User: The target is the protein TINCR ubiquitin domain containing: METLRRSLSRWKRYHIEVHLQEEDRLLPLTVRPTDTVSDLRAQLVRQGVTSWKKTFYYNAKQLADHETVRDVNIQNGSVLLLVGDP

The starting nanobody is: EVQLVESGGGLVKPGGSLRLSCAASGFTFSKAFMFWFRQAPGKEREFVSAISSSGRTIYADSVKGRFTISRDNAKNSLYLQMNSLRAEDTAVYYCVTLLYLGGKYDFYWGQGTLVTVSS

The predicted pose of the binder on its target:
């Protein structure tokens, strides 16, 4: 049961990268279409990245915290940019 | 004032090559994250490639292995070498950057250069 559910979750999960502009490095994330941008922030914080005052950009648009991965059309292989105040 | 001026577009046969250039001014180019986007007729704009200030590159899956982004900070110039061109690469190609000006981040776009891939 768990192995089957994990297999099905792989088909519904996206492997993305977040470019941390200040550090000039890419950080991999695994996300679901229903995750919000706020959920992505929480993942980064758990990995030791200060993200709560920083802004996500994808496809030349600023992302709002309430929008989901599906809302903004993030897909497997997508690269997001995380930008802090200068 | 921020200016991004693309050049190098044209008509090319499938399998051919083109090199796009973008001349940048009005900001510190060497510190900027630079992008190429494209928009085919009747379609939404789409990401093509990006290069960080340190030279780390990112490509859309559709162009990996065929396109190469590069930059020359001494010339304030961004480049896109496009090889093995296909009909679906036909689009207006835009040089783009994200800058903090006027108290906020905004995207700045060039005028675009047309690439047509046709026999």
């Amino acid at each position: 049961m768990e192995t089957l559910r994990r297999s099905l979750s792989r088909w519904k999960r996206y492997h993305i990268e977040v470019h941390l502009q200040e550090e000039d490095r890419l950080l991999p994330l695994t996300v679901r279409p229903t995750d919000t941008v706020s959920d992505l922030r929480a993942q980064l914080v758990r990995q030791g990245v200060t993200s709560w005052k920083k802004t996500f950009y994808y496809n030349a648009k600023q992302l709002a915290d309430h929008e989901t991965v599906r809302d903004v059309n993030i897909q497997n292989g997508s690269v997001l940019l995380l930008v802090g105040d200068p | 004032e921020v200016q991004l001026v693309e050049s190098g577009g044209g008509l090319v046969k499938p399998g051919g090559s083109l090199r796009l250039s973008c001349a940048a001014s009005g900001f510190t180019f060497s510190k900027a994250f630079m992008f190429w986007f494209r928009q085919a007729p009747g379609k939404e704009r789409e990401f093509v490639s990006a290069i960080s200030s340190s030279g780390r590159t990112i490509y859309a899956d559709s162009v990996k292995g065929r396109f190469t982004i590069s930059r020359d900070n001494a010339k304030n110039s961004l480049y896109l070498q496009m090889n093995s061109l296909r009909a679906e690469d036909t689009a207006v190609y835009y040089c783009v950057t994200l800058l903090y000006l006027g108290g906020k981040y905004d995207f700045y776009w060039g005028q675009g250069t047309l690439v047509t891939v046709s026999s």

Where do they meet?

Model: The site lies mainly on the target's strands and adjoining loops. With each chain numbered sequentially, binder Phe33 in CDR1 rests on target His19 and Leu81. In CDR2, Ser52 and Ser54 hydrogen-bond to target Asp24, Arg56 lies against target Leu26, and Ile58 meets target Val79. CDR3 covers target Tyr57, Ala60, Val83, Gly84 and Pro86, while framework Phe37 and Trp109 sit against the target's Asn59–Ala60 loop. All structures and effects here come from computing and comparing predicted complexes, not from measurement.

User: Call the best design so far the baseline. True or false: the binder substitution Ile58Ala would outperform it.

Model: False, it is predicted to underperform. Binder Ile58 touches target Val79, and with alanine no reliable complex is modelled. A lone methyl group probably cannot reach that hydrophobic partner.

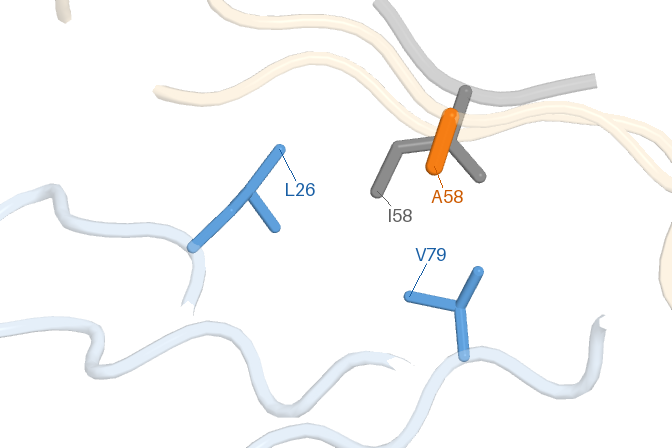
Ile58Ala near target Leu26 and Val79, with the old side chain gray, the new one orange and target residues blue. The close-ups each come from a single predicted structure, whose polar contacts are dashed; only those that persist from model to model count as bonds in the text.

User: Is Tyr105Phe affinity-enhancing, affinity-reducing or affinity-neutral?

Model: About neutral in the prediction, so tyrosine stays. Binder Tyr105 lies against target Val83 and Pro86 and hydrogen-bonds to the backbone of target Gly84. Phenylalanine loses that bond but touches all three, suggesting that the ring matters more than its hydroxyl.

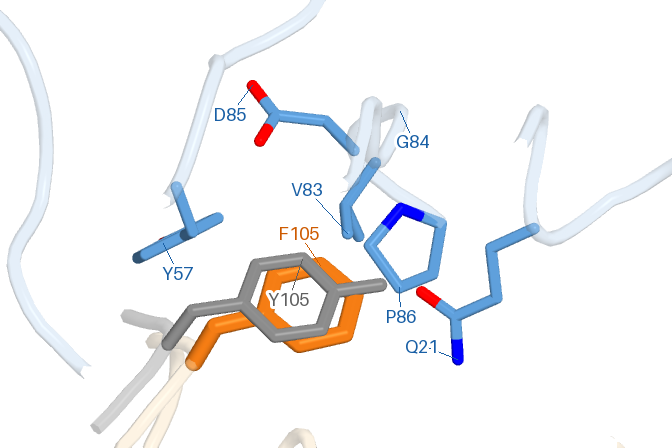
Tyr105Phe beside target Val83, Gly84 and Pro86.

User: Does Phe107Lys still hold onto the target as well as before?

Model: No, its predicted hold is far weaker. Binder Phe107 nestles against target Tyr57 and Ala60, whereas the lysine variant cannot be placed with confidence. A flexible, charged chain seems a poor replacement for the ring.

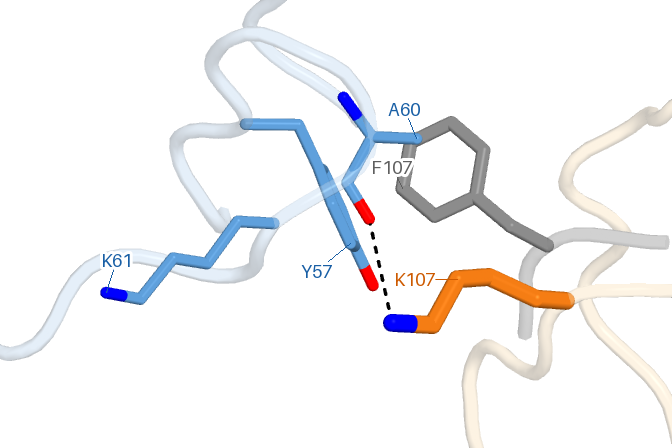
Phe107Lys with target Tyr57, Ala60 and Lys61.

User: True or false: Phe107Leu binds less tightly than the baseline.

Model: True, it is expected to bind much less tightly. Leucine is hydrophobic, yet it too leaves the complex uncertain. Target Tyr57 and Ala60 may need the broad, flat face of phenylalanine.

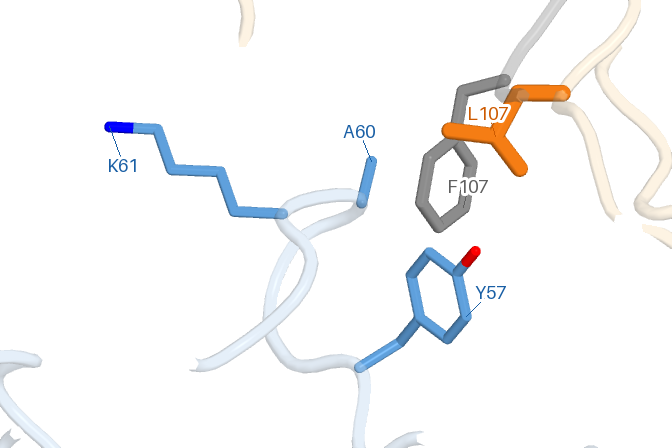
Phe107Leu near target Tyr57 and Ala60.

User: How should Ile58Val rank against the baseline?

Model: Below it in predicted binding. Valine is just one carbon smaller, but no dependable arrangement emerges. As with alanine, the likely cost is reach toward target Val79.

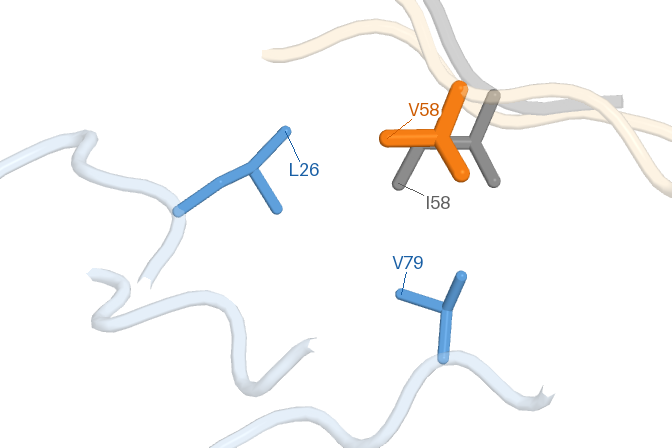
Ile58Val beside target Leu26 and Val79.

User: True or false: Ser52Thr would outperform the baseline.

Model: False, it is predicted to do worse. Binder Ser52 hydrogen-bonds to target Asp24. Threonine keeps a hydroxyl, but its added methyl may crowd the spot, though the variant's structure is too uncertain to show this.

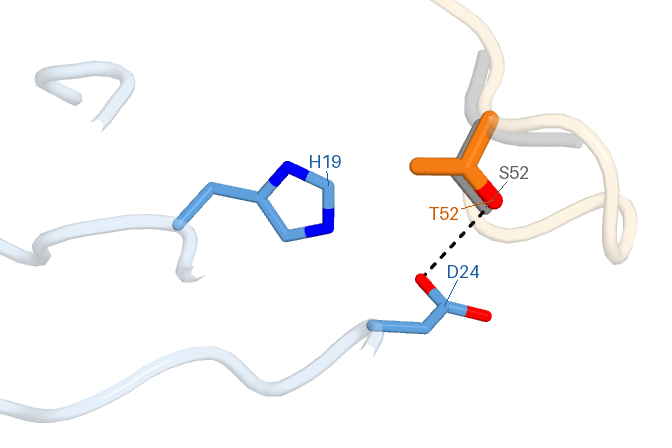
Ser52Thr with target His19 and Asp24.

User: How would you categorise the effect of Leu98Arg on affinity?

Model: Strongly affinity-reducing, as computed. Binder Leu98 leans on target Tyr57, and arginine yields no trustworthy complex. A long, charged side chain is probably hard to accommodate there.

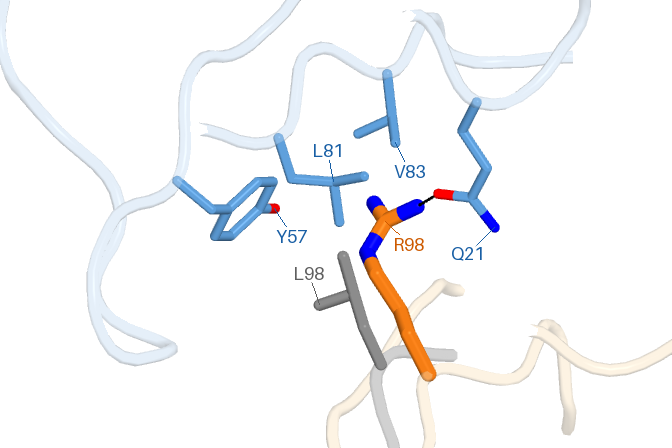
Leu98Arg among target Tyr57, Leu81 and Val83.

User: Does Phe107Val hold on as well as the baseline?

Model: No, it is modelled to hold on far less well, with no settled position on the target. Short, branched valine presumably cannot span target Tyr57 and Ala60 as the ring does.

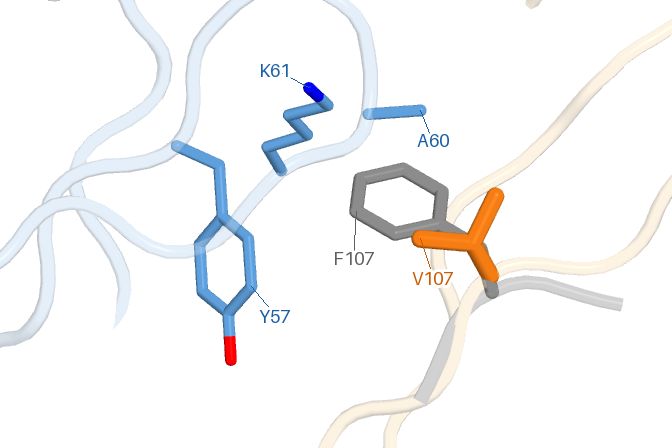
Phe107Val beside target Tyr57 and Ala60.

User: True or false: Arg56Thr binds less tightly than the baseline.

Model: False, it is predicted to bind more tightly and becomes the baseline. Binder Arg56 lies against target Leu26, whereas threonine hydrogen-bonds to target Asp24. A short hydroxyl side chain may suit that carboxylate while giving up less freedom of motion than arginine.

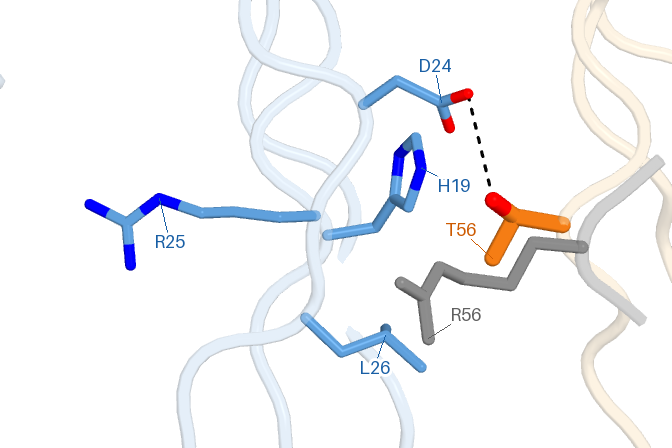
Arg56Thr near target Asp24 and Leu26.

User: Where does Ile58Lys rank against this new baseline?

Model: Far below it in predicted binding. Binder Ile58 now touches target His19 as well as Val79, and with lysine the docking becomes unreliable. Burying a charge against valine is probably costly.

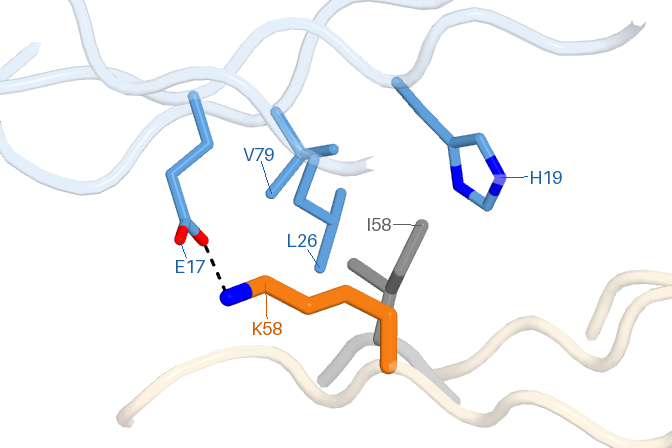
Ile58Lys with target His19, Leu26 and Val79.

User: True or false: Leu98Glu would outperform the baseline.

Model: False, it is expected to underperform badly. Glutamate replaces the leucine touching target Tyr57, and no convincing complex results. Since both charges fare poorly, the position appears to prefer a nonpolar side chain.

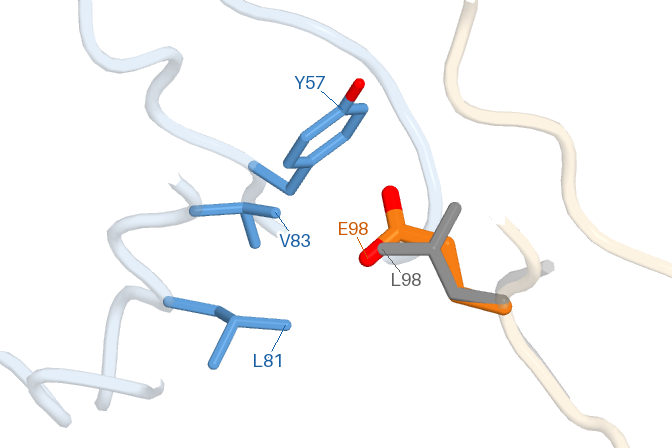
Leu98Glu laid onto the earlier design's pose, near target Tyr57, Leu81 and Val83.

User: Does Phe107Ile enhance affinity, reduce it or leave it unchanged?

Model: It sharply reduces predicted affinity and leaves the binder's placement in doubt. Isoleucine joins leucine and valine in suggesting that hydrophobicity alone cannot replace the aromatic ring against target Tyr57 and Ala60.

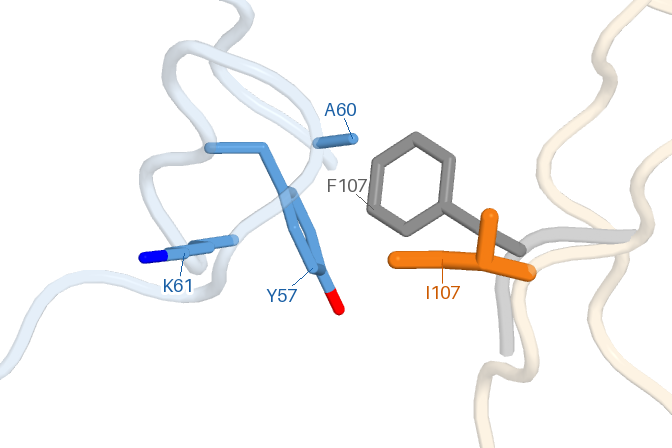
Phe107Ile laid onto the earlier design's pose, beside target Tyr57 and Ala60.

User: Does Tyr100Arg keep the baseline's hold on the target?

Model: No, its computed hold is weaker. Arginine still touches target Pro86, and binder Phe47 gains a backbone hydrogen bond to target Asn59. However, binder Leu98 loses target Tyr57, and binder Tyr105 loses its bond to target Gly84. Aromatic rings often sit well against proline, which may explain the preference for tyrosine.

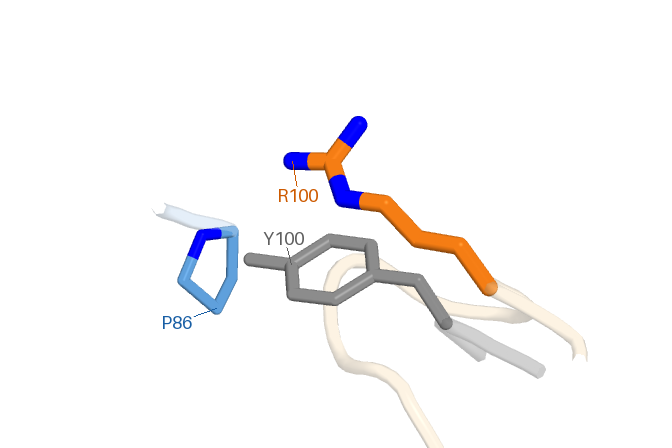
Tyr100Arg beside target Pro86.

User: True or false: Ser52Thr, now alongside binder Thr56, binds less tightly than the baseline.

Model: True, predicted binding falls in this trial too. Threonine keeps the hydrogen bond to target Asp24 and presses against both it and target His19, but binder Thr56 loses its own bond to that aspartate. Binder Leu98 also loses target Tyr57, and binder Tyr105 its bond to target Gly84. The extra methyl plausibly disturbs a closely fitted polar cluster.

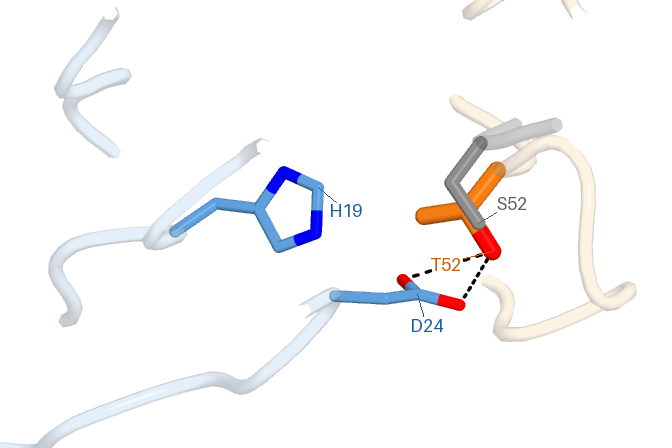
Ser52Thr near target His19 and Asp24.

User: How should Ser52Met be ranked?

Model: Far below the baseline in expected binding, with no credible complex. Methionine lacks the hydroxyl that bonds to target Asp24 and is bulkier than threonine, so the position seems to need something both small and polar.

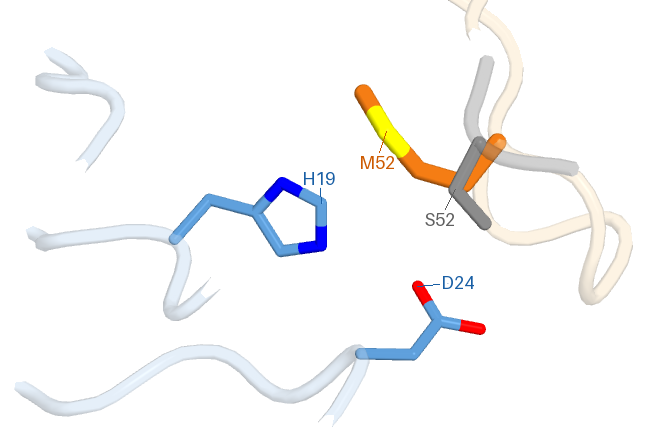
Ser52Met with target His19 and Asp24.

User: True or false: Phe33Leu would outperform the baseline.

Model: True, it is predicted to bind better, and it is carried forward with Arg56Thr. Leucine touches target His19 and Leu81, as phenylalanine does. Binder Phe47 gains a backbone hydrogen bond to target Asn59, while binder Leu98 loses target Tyr57 and binder Tyr105 its bond to target Gly84. Those same shifts accompany the unfavorable Tyr100Arg, so the contacts do not explain the gain.

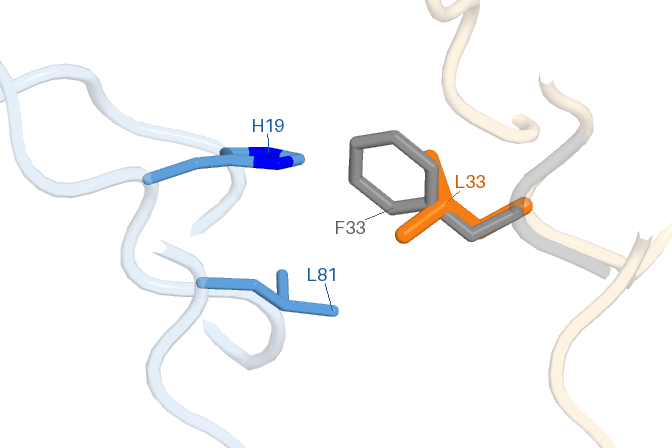
Phe33Leu beside target His19 and Leu81.

User: Categorise Ser54Arg: affinity-enhancing, affinity-reducing or affinity-neutral.

Model: Affinity-enhancing in the prediction, so it joins the baseline. By this stage binder Ser54 only grazes target Asp24. Arginine lies along that aspartate, forms a salt bridge with it and hydrogen-bonds to the backbone of target Glu23. Its length and positive charge appear well matched to this acidic patch.

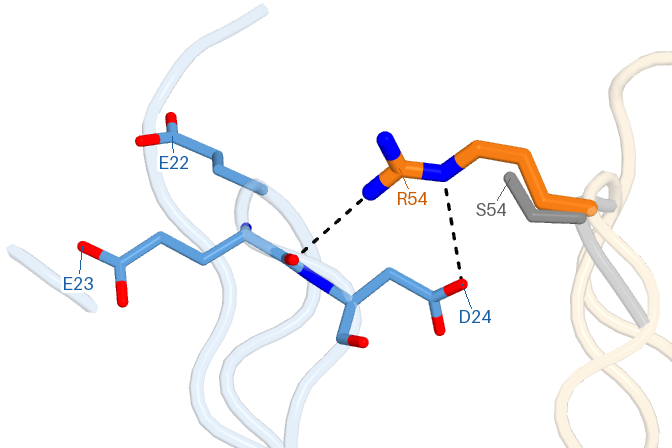
Ser54Arg with target Glu22, Glu23 and Asp24.

User: Does Tyr105Asp still hold on as well as that baseline?

Model: No, its predicted hold is far weaker. Binder Tyr105 rests on target Val83 and Pro86, whereas aspartate only brushes target Tyr57 and Val83. The binder shifts, and its Tyr100 loses target Pro86. Given that phenylalanine is tolerated, the likely problem is trading a ring for a small, charged group on a nonpolar surface.

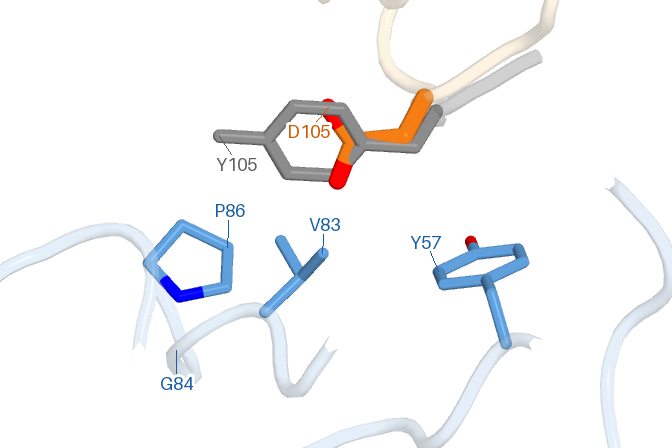
Tyr105Asp near target Tyr57, Val83 and Pro86.

User: Which design ranks best overall?

Model: Phe33Leu/Ser54Arg/Arg56Thr, which has a confidently modelled interface and is predicted to bind far better than the start. Its sequence is: EVQLVESGGGLVKPGGSLRLSCAASGFTFSKALMFWFRQAPGKEREFVSAISSRGTTIYADSVKGRFTISRDNAKNSLYLQMNSLRAEDTAVYYCVTLLYLGGKYDFYWGQGTLVTVSS

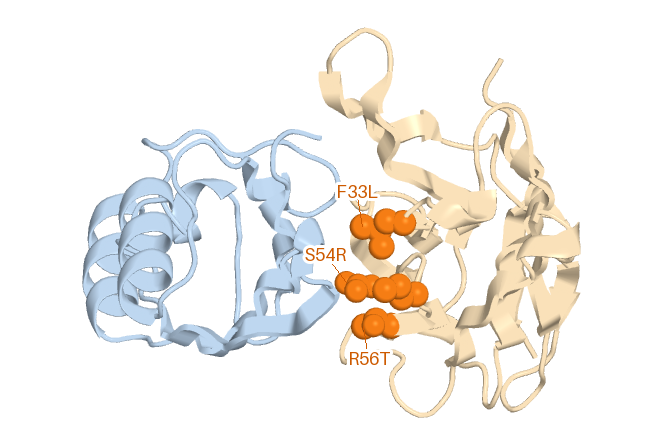
The whole final complex, with the target pale blue, the binder pale orange and side chains that differ from the start as orange spheres.

User: What does this target want from a binder?

Model: The predictions favor a polar cluster beside a broad hydrophobic contact. Around target Asp24, they favor small hydrogen-bond donors, binder Ser52 and Thr56, together with the positive charge of binder Arg54. On the strands, they favor binder Leu33 against target His19 and Leu81, and the full length of binder Ile58 against target His19, Leu26 and Val79.

In CDR3 they favor rings: Phe107 on target Tyr57 and Ala60, Tyr100 on target Pro86, and tyrosine or phenylalanine at 105 on target Val83 and Pro86. Framework Phe37, Phe47 and Trp109 meet the target's Asn59–Ala60 loop, though no trial tests them.

They disfavor the charged residues tried at binder positions 58, 98, 100, 105 and 107, aliphatic replacements at 107, shorter side chains at 58 and added bulk at 52.